# Redesigning a Small Binder for a Lamin Tail Domain

The target is a lamin tail domain-containing protein from *Clostridium algidicarnis*.

Target sequence: MITFNTDPDKNDTIVSEIEILSVDLEKEIVEIKNNSGKDVEMKGWKIISTEGNQSYAFSSFILKANSTVYITSGKDAKEDGLSYLKWTTGYIWNNSGDTAELYDSKENLILRHFEVRFVSRED

Starting binder, the first working design: SLLMFLKLSIRSPDGTESAIVTVESDDPEFFREKSLESIEIIKKQFKLLGAENVNVTVKVIKNGKETIRNYTLEEFEKLVKQ

Modelled complex:
């Protein structure tokens, strides 16, 4: 995210090579981006929902340089093997707040991401 | 029509921890109340993560017209409390 404080010197943002961009707790979608210039093999990496202590283990999947993948759960979960990977049709994420942890294939904790969403709208 | 979005985001200095709080609403009263709550949540997370900056983005869609503005947390807090 770039702030528009209209100061160009504040455009420097610290971004890890692999980033959890968001966890949409309502839609049950985890957004993961590869910010490095290299493709990353994700086999054996895991995502954990800490509130429910539930995990998703990646099968063979290459997250290409500068690309994003969506890990989906719940009734609208889908799989295309390209940008969308299906965890489960069950609901994983606590809508009142949850933390996602990402582990590499050697079970090293890579990232921890906390999210809260407040939503009130008519469809 | 009116739809409002707030996103507050922070990241630890080493990039390994992050937090995001969002508000989405077509109700100005809900949006203001939850924006105030979101500010307090992000302040707590800011201390916990040892963050250095808060990114604050507001998007408003009014009658099909979208505007996006970024603020400092201080500017946004003043705006919400007036």

Every structure and every effect on binding described here comes from computer prediction, and none has been tested in a laboratory.

## Ala19Gln + Asp26Glu

This design changes Ala19, on the binder's second strand, to Gln and Asp26, in the loop after it, to Glu. It is predicted to be strongly deleterious, so the working design stays as it was. There, Ala19 rests against the target's Phe114. Asp26 pairs backbone to backbone with the target's Ser120, lies against Arg121 and uses its side chain to hydrogen-bond the backbone of Glu122, although its negative charge also sits near that of Glu122. With the changes, the model finds no dependable placement for the binder, so the contacts cannot say which change does the harm.

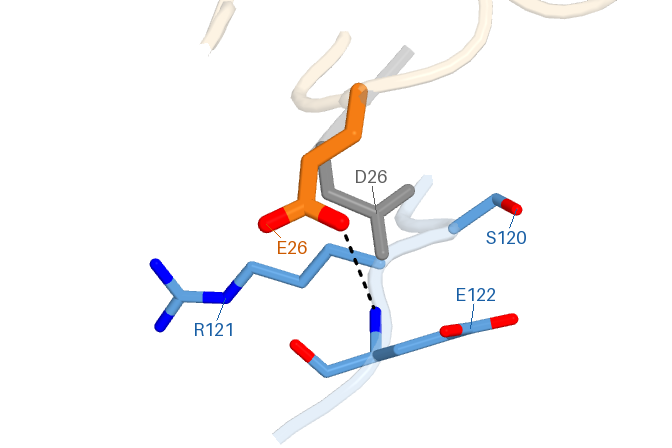
Close-up of Asp26Glu with the target's Ser120, Arg121 and Glu122; the old side chain is gray, the new one orange and the target blue. These views use one predicted model apiece and draw its polar contacts as dashes; the text counts only contacts that most of the models share.

## Glu24Ser + Phe30Met + Lys34Leu

Glu24 on strand 2 becomes Ser, while Phe30 and Lys34 on the first helix become Met and Leu. The design ranks far worse in the predictions and is not carried forward. In the working design, Glu24 forms a salt bridge with the target's Arg121 and backbone hydrogen bonds with Phe118 and Ser120. Ser24 keeps none of these and only grazes Arg117. Met30 holds Phe118 but loses Val119 and Ser120, whereas Leu34 gains Val116 and Arg117 beside Phe118. The binder also settles in a different pose. One likely factor is that serine has no charge to offer Arg121, but the three changes cannot be separated.

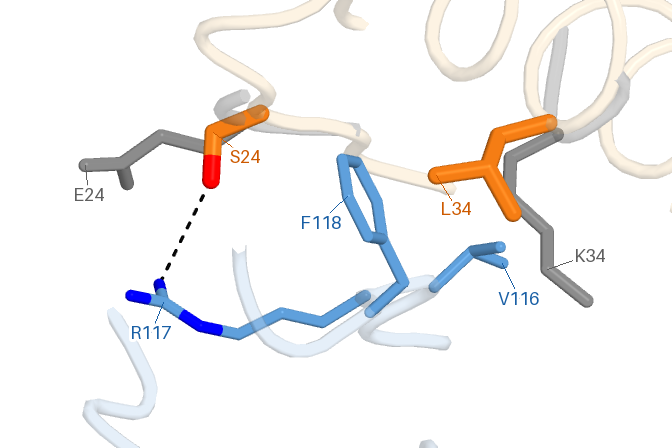
Close-up of Glu24Ser and Lys34Leu with the target's Val116, Arg117 and Phe118, the old binder laid onto the new pose.

## Val21Ser + Phe30Met

Here strand residue Val21 becomes Ser, and Phe30 again becomes Met. The pair is computed to be highly unfavorable, leaving the working design in place. Val21 normally lies against the target's Val116 and Phe118; Ser21 scarcely meets either. Met30 keeps only a slight touch on Ser120. The pose shifts, and the binder's Thr16, Glu17 and Ser18 all lose their bonds with Arg112. Serine is more polar than valine, which probably suits the greasy Val116 and Phe118 less well, though Met30 may share the blame.

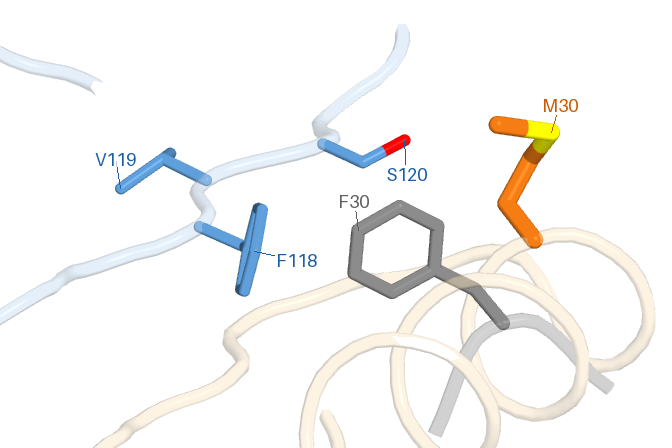
Close-up of Phe30Met with the target's Phe118, Val119 and Ser120.

## Pro13Gly + Ala19Lys

Pro13, in a loop, becomes Gly, and Ala19 becomes Lys. The combination is predicted to be about neutral, and the working design is kept. Pro13 has no lasting contact with the target, and Gly13 merely brushes Asp12. Lys19 still lies against the target's Phe114, as Ala19 does. The pose moves a little and the binder's Gln45 loses its own contact with Phe114. A plausible reading is that the carbon chain of lysine can cover an aromatic ring while its charge stays in water.

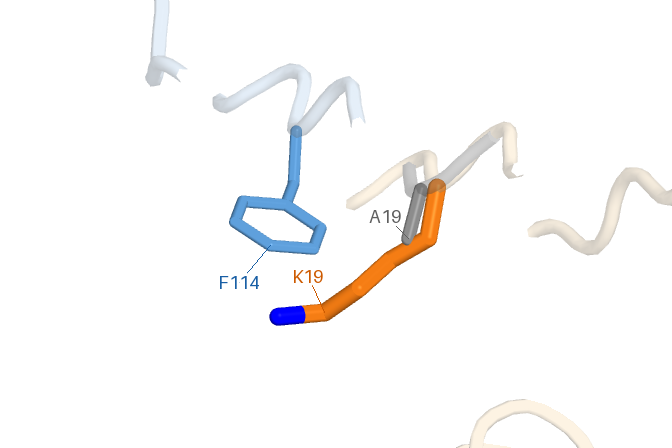
Close-up of Ala19Lys with the target's Phe114.

## Arg11Gln + Glu17Gln + Asn55Glu

Three polar positions change: Arg11 on strand 1 and Glu17 on strand 2 both become Gln, and Asn55 on strand 3 becomes Glu. The design is expected to bind about as strongly as the working design, which remains the reference. Arg11 forms a salt bridge with the target's Glu19, and Glu17 forms one with Arg112. Neutral glutamine can make neither, and both new side chains hardly reach their old partners. Residue 55 has no steady contact before or after. The likely inference is that these two salt bridges add little overall, unless a gain elsewhere hides their loss.

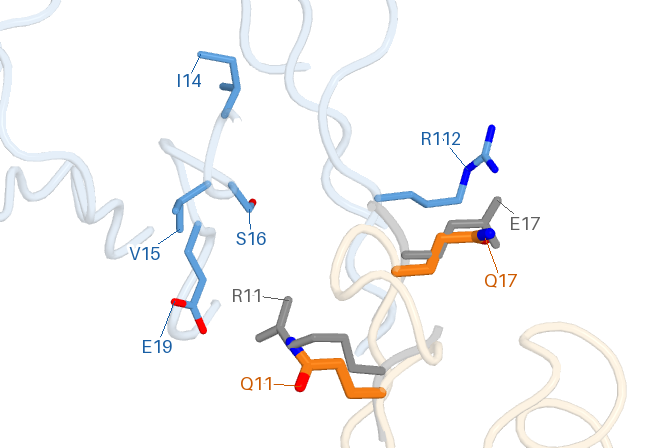
Close-up of Arg11Gln and Glu17Gln with the target's Ile14, Val15, Ser16, Glu19 and Arg112.

## Ser18Trp + Ser25Pro

Two serines on strand 2 are replaced, Ser18 by Trp and Ser25 by Pro. This design is expected to be a much weaker binder, and the working design continues unchanged. Ser18 pairs through its backbone with the target's Arg112 and Phe114 and also hydrogen-bonds His113. Ser25 uses its side chain to hydrogen-bond the backbone of Ser120. The model gives no trustworthy pose for the new pair, so no replacement contacts can be read. Neither tryptophan nor proline has a serine-like hydroxyl, which may contribute, but the two effects stay entangled.

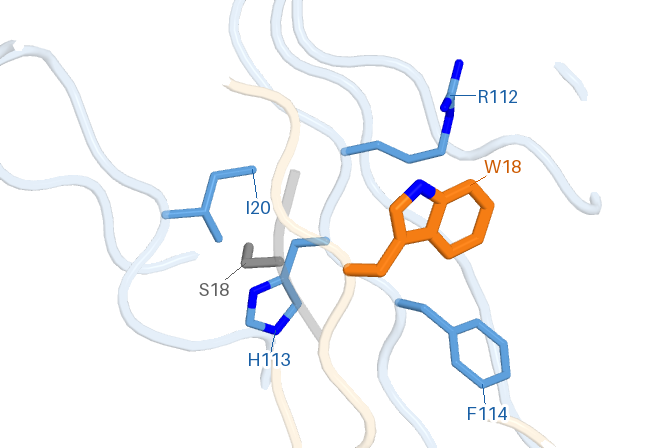
Close-up of Ser18Trp with the target's Ile20, Arg112, His113 and Phe114.

## Thr16Ser + Val23Leu + Ser25Leu

Thr16, in the loop leading into strand 2, becomes Ser; Val23 and Ser25, on the strand, both become Leu. The design ranks worse in the predictions and is set aside. Ser16 keeps the backbone pairing with the target's Arg112, and Leu23 stays against Phe118 as Val23 did. Leu25 now lies against Val119 and Ser120, but it cannot make the side-chain hydrogen bond that Ser25 gives the backbone of Ser120. The pose also shifts, costing the binder's Leu3 and Glu24 their contacts with Arg121, including the Glu24 salt bridge. Those losses may matter more than the added greasy surface.

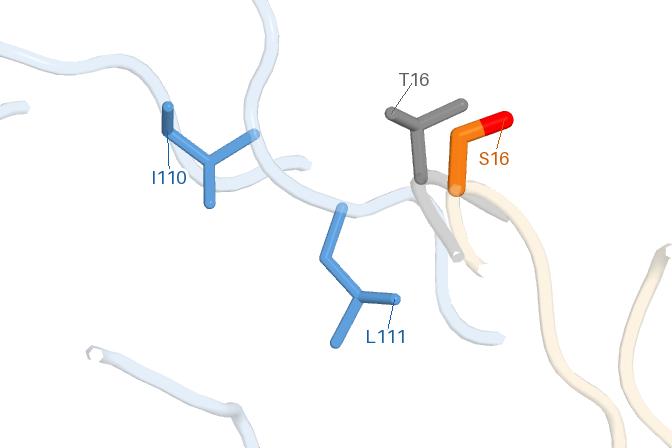
Close-up of Thr16Ser with the target's Ile110 and Leu111.

## Ser1Asp

Only the first residue changes, from Ser to Asp, in the loose start of the chain. The change is predicted to be neutral, and the working design does not move. Neither side chain has a steady contact with the target. The simplest inference is that this end lies too far from the interface for a new negative charge to matter much.

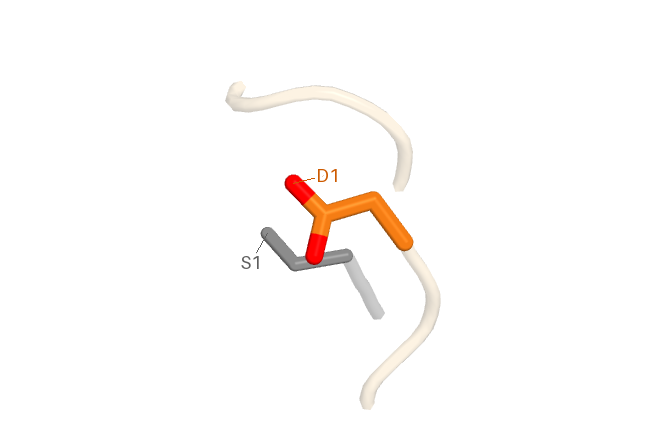
Close-up of Ser1Asp, where no target residue is close enough to be drawn.

## Glu24Lys + Lys34Tyr

Glu24 on strand 2 becomes Lys, and Lys34 on the first helix becomes Tyr. Together they are computed to be very unfavorable, so neither is kept. Glu24 gives the working design its salt bridge with the target's Arg121, while Lys34 lies against Phe118. No reliable pose emerges for the changed binder. Lysine would put a positive charge where a negative one faces arginine, a probable source of trouble, but Tyr34 cannot be ruled out as another.

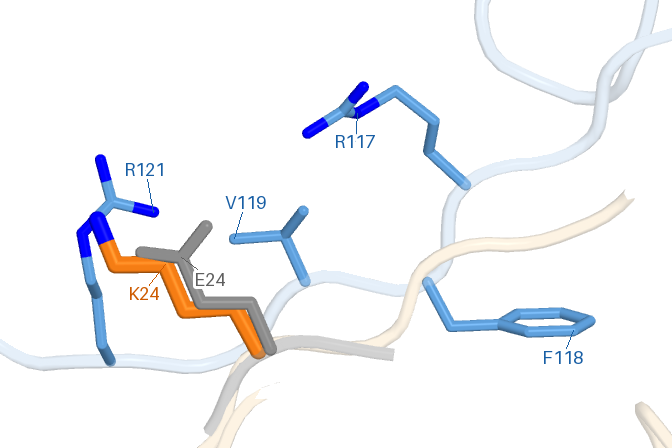
Close-up of Glu24Lys with the target's Arg117, Phe118, Val119 and Arg121, the variant laid onto the earlier design's pose.

## Ser18Leu + Val21Ala

Both changes fall on strand 2: Ser18 becomes Leu and Val21 becomes Ala. The design is expected to be a weaker binder, and the working design stands. Leu18 keeps its backbone pairing with the target's Phe114 but loses Arg112 and the hydrogen bond to His113. Ala21 keeps only a faint touch on Val116 and none on Phe118. As the pose shifts, the binder's Thr16 and Glu17 also let go of Arg112. Alanine offers less greasy surface than valine, a likely part of the loss, though Leu18 changed alongside it.

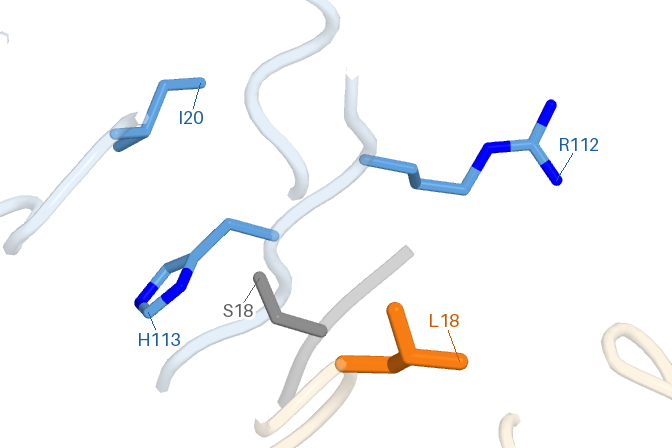
Close-up of Ser18Leu with the target's Ile20, Arg112 and His113.

## Glu37Phe

A single change on the first helix turns Glu37 into Phe. It is predicted to be neutral, and the working design is retained. Glu37 already lies against the target's Phe118, and Phe37 does the same. Two aromatic rings might be expected to suit each other, yet the contacts show the same partner as before and the ranking hardly moves. Charge does not appear essential here.

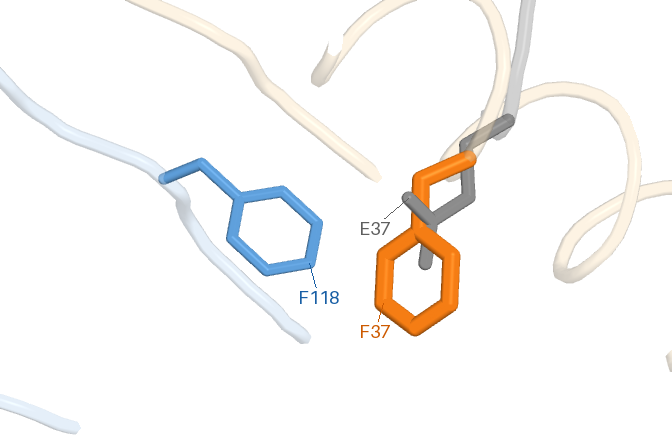
Close-up of Glu37Phe with the target's Phe118.

## Arg11Phe + Ile20Met

Arg11 on strand 1 becomes Phe, and Ile20 on strand 2 becomes Met. The design ranks about level with the working design in the predictions, so nothing is carried forward. Phe11 cannot form the salt bridge with the target's Glu19 and only skims it. Met20 keeps the backbone pairing with Phe114 and Val116 and the contact with Glu115, but exchanges His113 for Ser22. The retained backbone pairing may explain why so little changes.

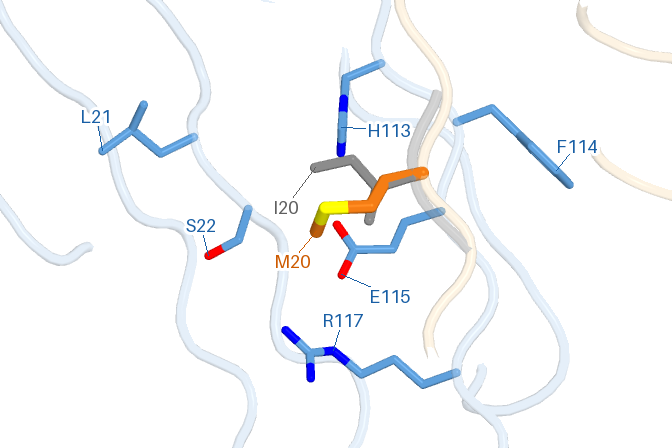
Close-up of Ile20Met with the target's Leu21, Ser22, His113, Phe114, Glu115 and Arg117.

## Phe46Ala

Near the end of the first helix, Phe46 becomes Ala. This change, made alone, is predicted to be beneficial, and it is carried forward: the working design now has Ala46. Neither the large aromatic ring nor the small methyl group has a steady contact with the target. The interface contacts therefore don't explain the gain; any benefit would have to arise indirectly.

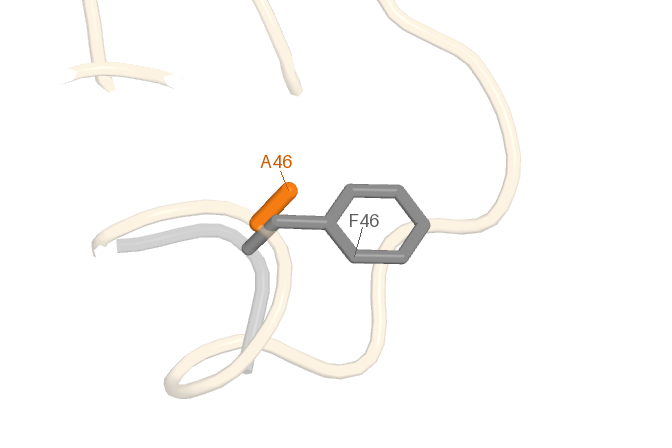
Close-up of Phe46Ala, where no target residue is close enough to be drawn.

## Arg11Lys + Ile20Ser + Leu48Glu

On top of Ala46, Arg11 becomes Lys, Ile20 becomes Ser and Leu48, on the first helix, becomes Glu. The design is computed to be favorable, and all three changes join the working design. Lys11 keeps the salt bridge with the target's Glu19 while giving up Arg11's contact with Thr13. Ser20 keeps the backbone pairing with Phe114 and Val116. It loses Ile20's contact with His113 and gains a hydrogen bond to Glu115. Residue 48 has no steady target contact either way. A small polar side chain beside a charged glutamate is a plausible improvement, but the gain belongs to the set.

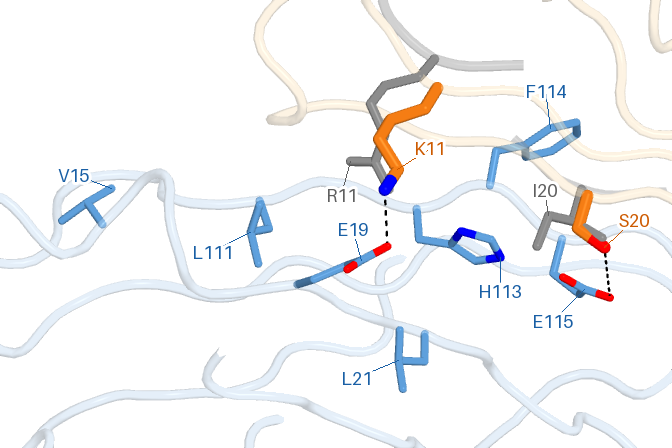
Close-up of Arg11Lys and Ile20Ser with the target's Val15, Glu19, Leu21, Leu111, His113, Phe114 and Glu115.

## Thr16Trp + Ala19Met + Val23Phe

Three larger side chains enter together: Thr16 becomes Trp, Ala19 becomes Met and Val23 becomes Phe. The design is predicted to be deleterious, and the working design is unchanged. Trp16 spreads over the target's Ile14, Val15, Ser16 and Leu111, and adds a backbone pairing with Ile110 to the one with Arg112. Met19 and Phe23 keep their predecessors' partners, Phe114 and Phe118. But the pose shifts: the binder's Lys7 takes over the salt bridge with Glu19 from Lys11, and Leu3 and Glu24 lose their contact with Arg121. The added bulk probably forces this movement, so more contact in one place does not guarantee a better predicted binder.

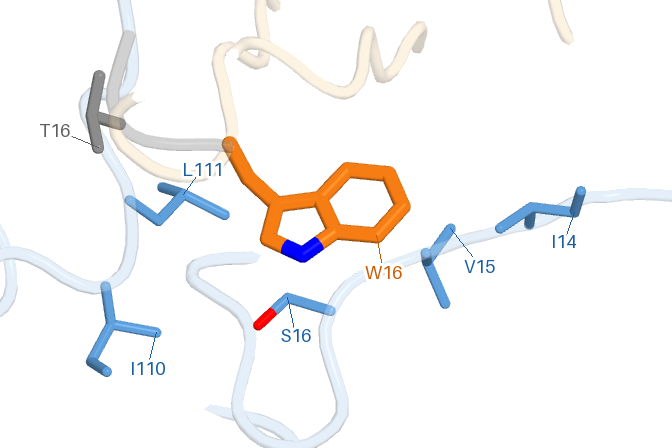
Close-up of Thr16Trp with the target's Ile14, Val15, Ser16, Ile110 and Leu111, the old binder laid onto the new pose.

## Ser20Leu + Glu24Asn + Glu37Leu

Ser20 and Glu24 on strand 2 become Leu and Asn, while Glu37 on the helix becomes Leu. The design ranks far worse in the predictions and is dropped. Leu20 lies against the target's His113 and Glu115 but loses the hydrogen bond to Glu115. Asn24 keeps its backbone pairing with Phe118 and Ser120, yet, being neutral, it cannot form the salt bridges that Glu24 makes with Arg117 and Arg121. Leu37 still meets Phe118. Elsewhere the binder's Lys11, Thr16 and Glu17 lose their bonds to the target. Losing the charge at 24 is a likely contributor, not a proven cause.

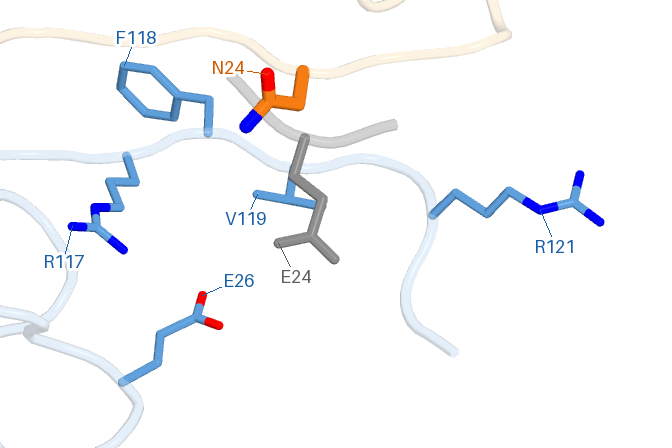
Close-up of Glu24Asn with the target's Glu26, Arg117, Phe118, Val119 and Arg121.

## Glu17Arg + Phe30Pro

Glu17 at the start of strand 2 becomes Arg, and Phe30 on the first helix becomes Pro. The design is expected to be a stronger binder, and both changes enter the working design. This is surprising on charge alone: Glu17 forms a salt bridge with the target's Arg112, whereas Arg17 lies against that same arginine with like charges close together. Pro30 gives up Phe30's contacts with Phe118 and Val119 and just reaches Ser120, while the binder's Ser25 gains contact with Ser120. These contacts do not account for the improvement, nor do they show which change brings it.

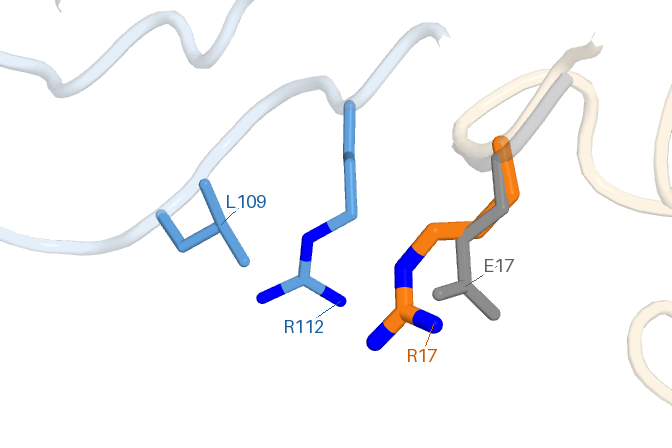
Close-up of Glu17Arg with the target's Leu109 and Arg112.

## Ser20Tyr

Ser20, at the middle of strand 2, becomes Tyr and nothing else changes. It is predicted to be strongly deleterious, and the working design keeps Ser20. Tyr20 preserves the backbone pairing with the target's Phe114 and Val116, lies against His113 and Glu115, and hydrogen-bonds the backbone of Leu21. It loses only the hydrogen bond to Glu115, but the pose shifts. The large ring probably cannot be housed here without moving the binder, and the new contacts do not make up for that.

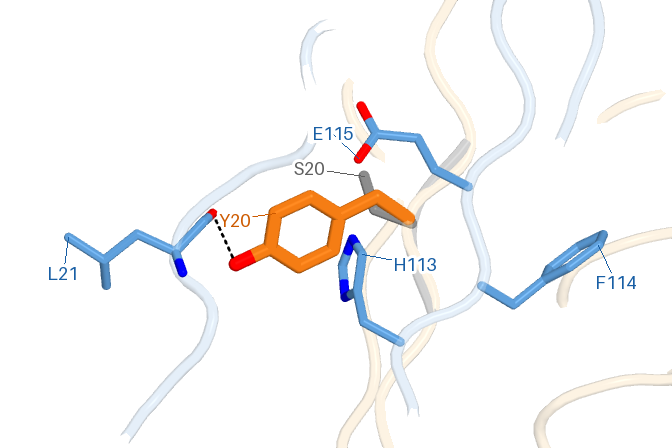
Close-up of Ser20Tyr with the target's Leu21, His113, Phe114 and Glu115, the old binder laid onto the new pose.

## Thr22Met + Glu37Ala + Ile41Glu

Thr22 on strand 2 becomes Met, and the helix residues Glu37 and Ile41 become Ala and Glu. The design is computed to be far less favorable, and the working design is kept. Thr22 pairs through its backbone with the target's Val116 and Phe118; Met22 pairs instead with Phe114 and Val116. Ser18 and Ser20 likewise pick up earlier partners, Ile110 and Arg112, so the strand appears to have slid along the target. Ala37 loses Phe118, and Glu41 exchanges Phe118 for Phe114. Weaker greasy contact from the helix may help the strand slip, but the three changes cannot be told apart.

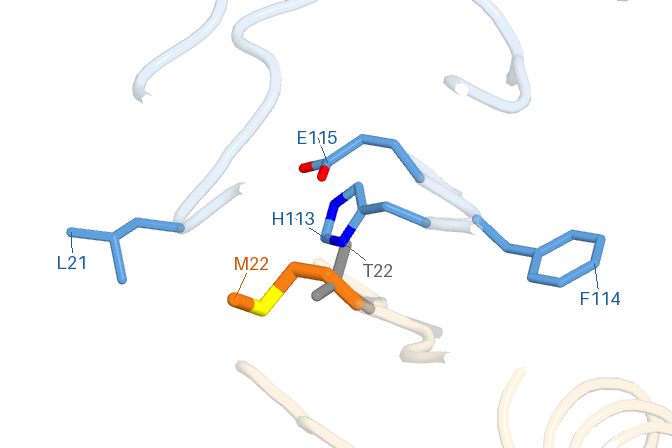
Close-up of Thr22Met with the target's Leu21, His113, Phe114 and Glu115, the old binder laid onto the new pose.

## The final design

The best design overall is the working design that includes Arg17 and Pro30. It differs from the start by Arg11Lys, Glu17Arg, Ile20Ser, Phe30Pro, Phe46Ala and Leu48Glu, and is predicted to be a far stronger binder than the start.

Final binder sequence: SLLMFLKLSIKSPDGTRSASVTVESDDPEPFREKSLESIEIIKKQAKELGAENVNVTVKVIKNGKETIRNYTLEEFEKLVKQ

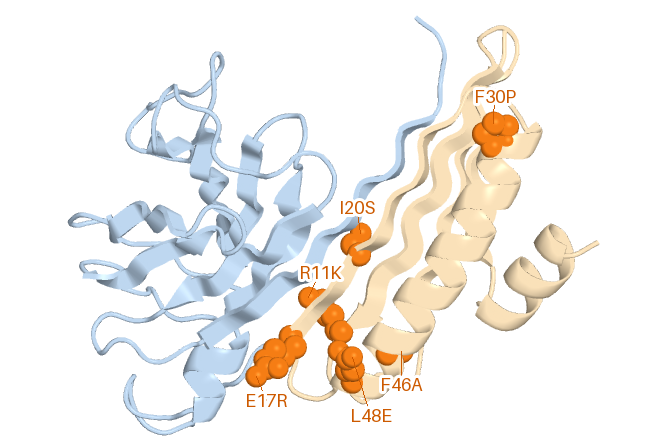
The whole final complex, with the target pale blue, the binder pale orange and the side chains that differ from the start shown as orange spheres.

## What this target wants from a binder

The predictions favor a binder whose second strand, roughly residues 16 to 26, pairs in register with the target's edge from Arg112 to Ser120. Several designs that lose or shift this pairing rank worse, but keeping it is not enough, as Tyr20 shows.

Along that strand, position 24 favors a negative side chain facing the target's Arg121. Ser, Lys and Asn there all appear in designs that rank far worse, though always with other changes. Position 21 favors valine against Val116 and Phe118; Ser and Ala both accompany losses. Position 20 favors a small polar serine near Glu115. Methionine was tolerated in place of the original isoleucine, but tyrosine, tested alone, is strongly disfavored. At 18 and 25, serine is the safer choice, since every replacement tried came in a poorer design. The original Thr22, Val23 and Asp26 are also best kept, with the same doubt about companions. Position 19 suits alanine and seems to accept lysine.

The first helix supplies a second surface over the target's Phe118, through Lys34, Glu37 and Ile41. Position 37 accepts phenylalanine without a predicted cost, while changes at 34 and 41 appear only in poor designs and remain unresolved. Position 30 is unclear: methionine accompanies two failures, proline one success.

The salt bridges at 11 and 17 look dispensable, and Arg17 even belongs to the best design. Away from the contacts, Ala46 is favored on its own evidence. What the predictions advise against is bulk that moves the strand and the loss of negative charge at 24; a gain in contacts alone is a poor guide.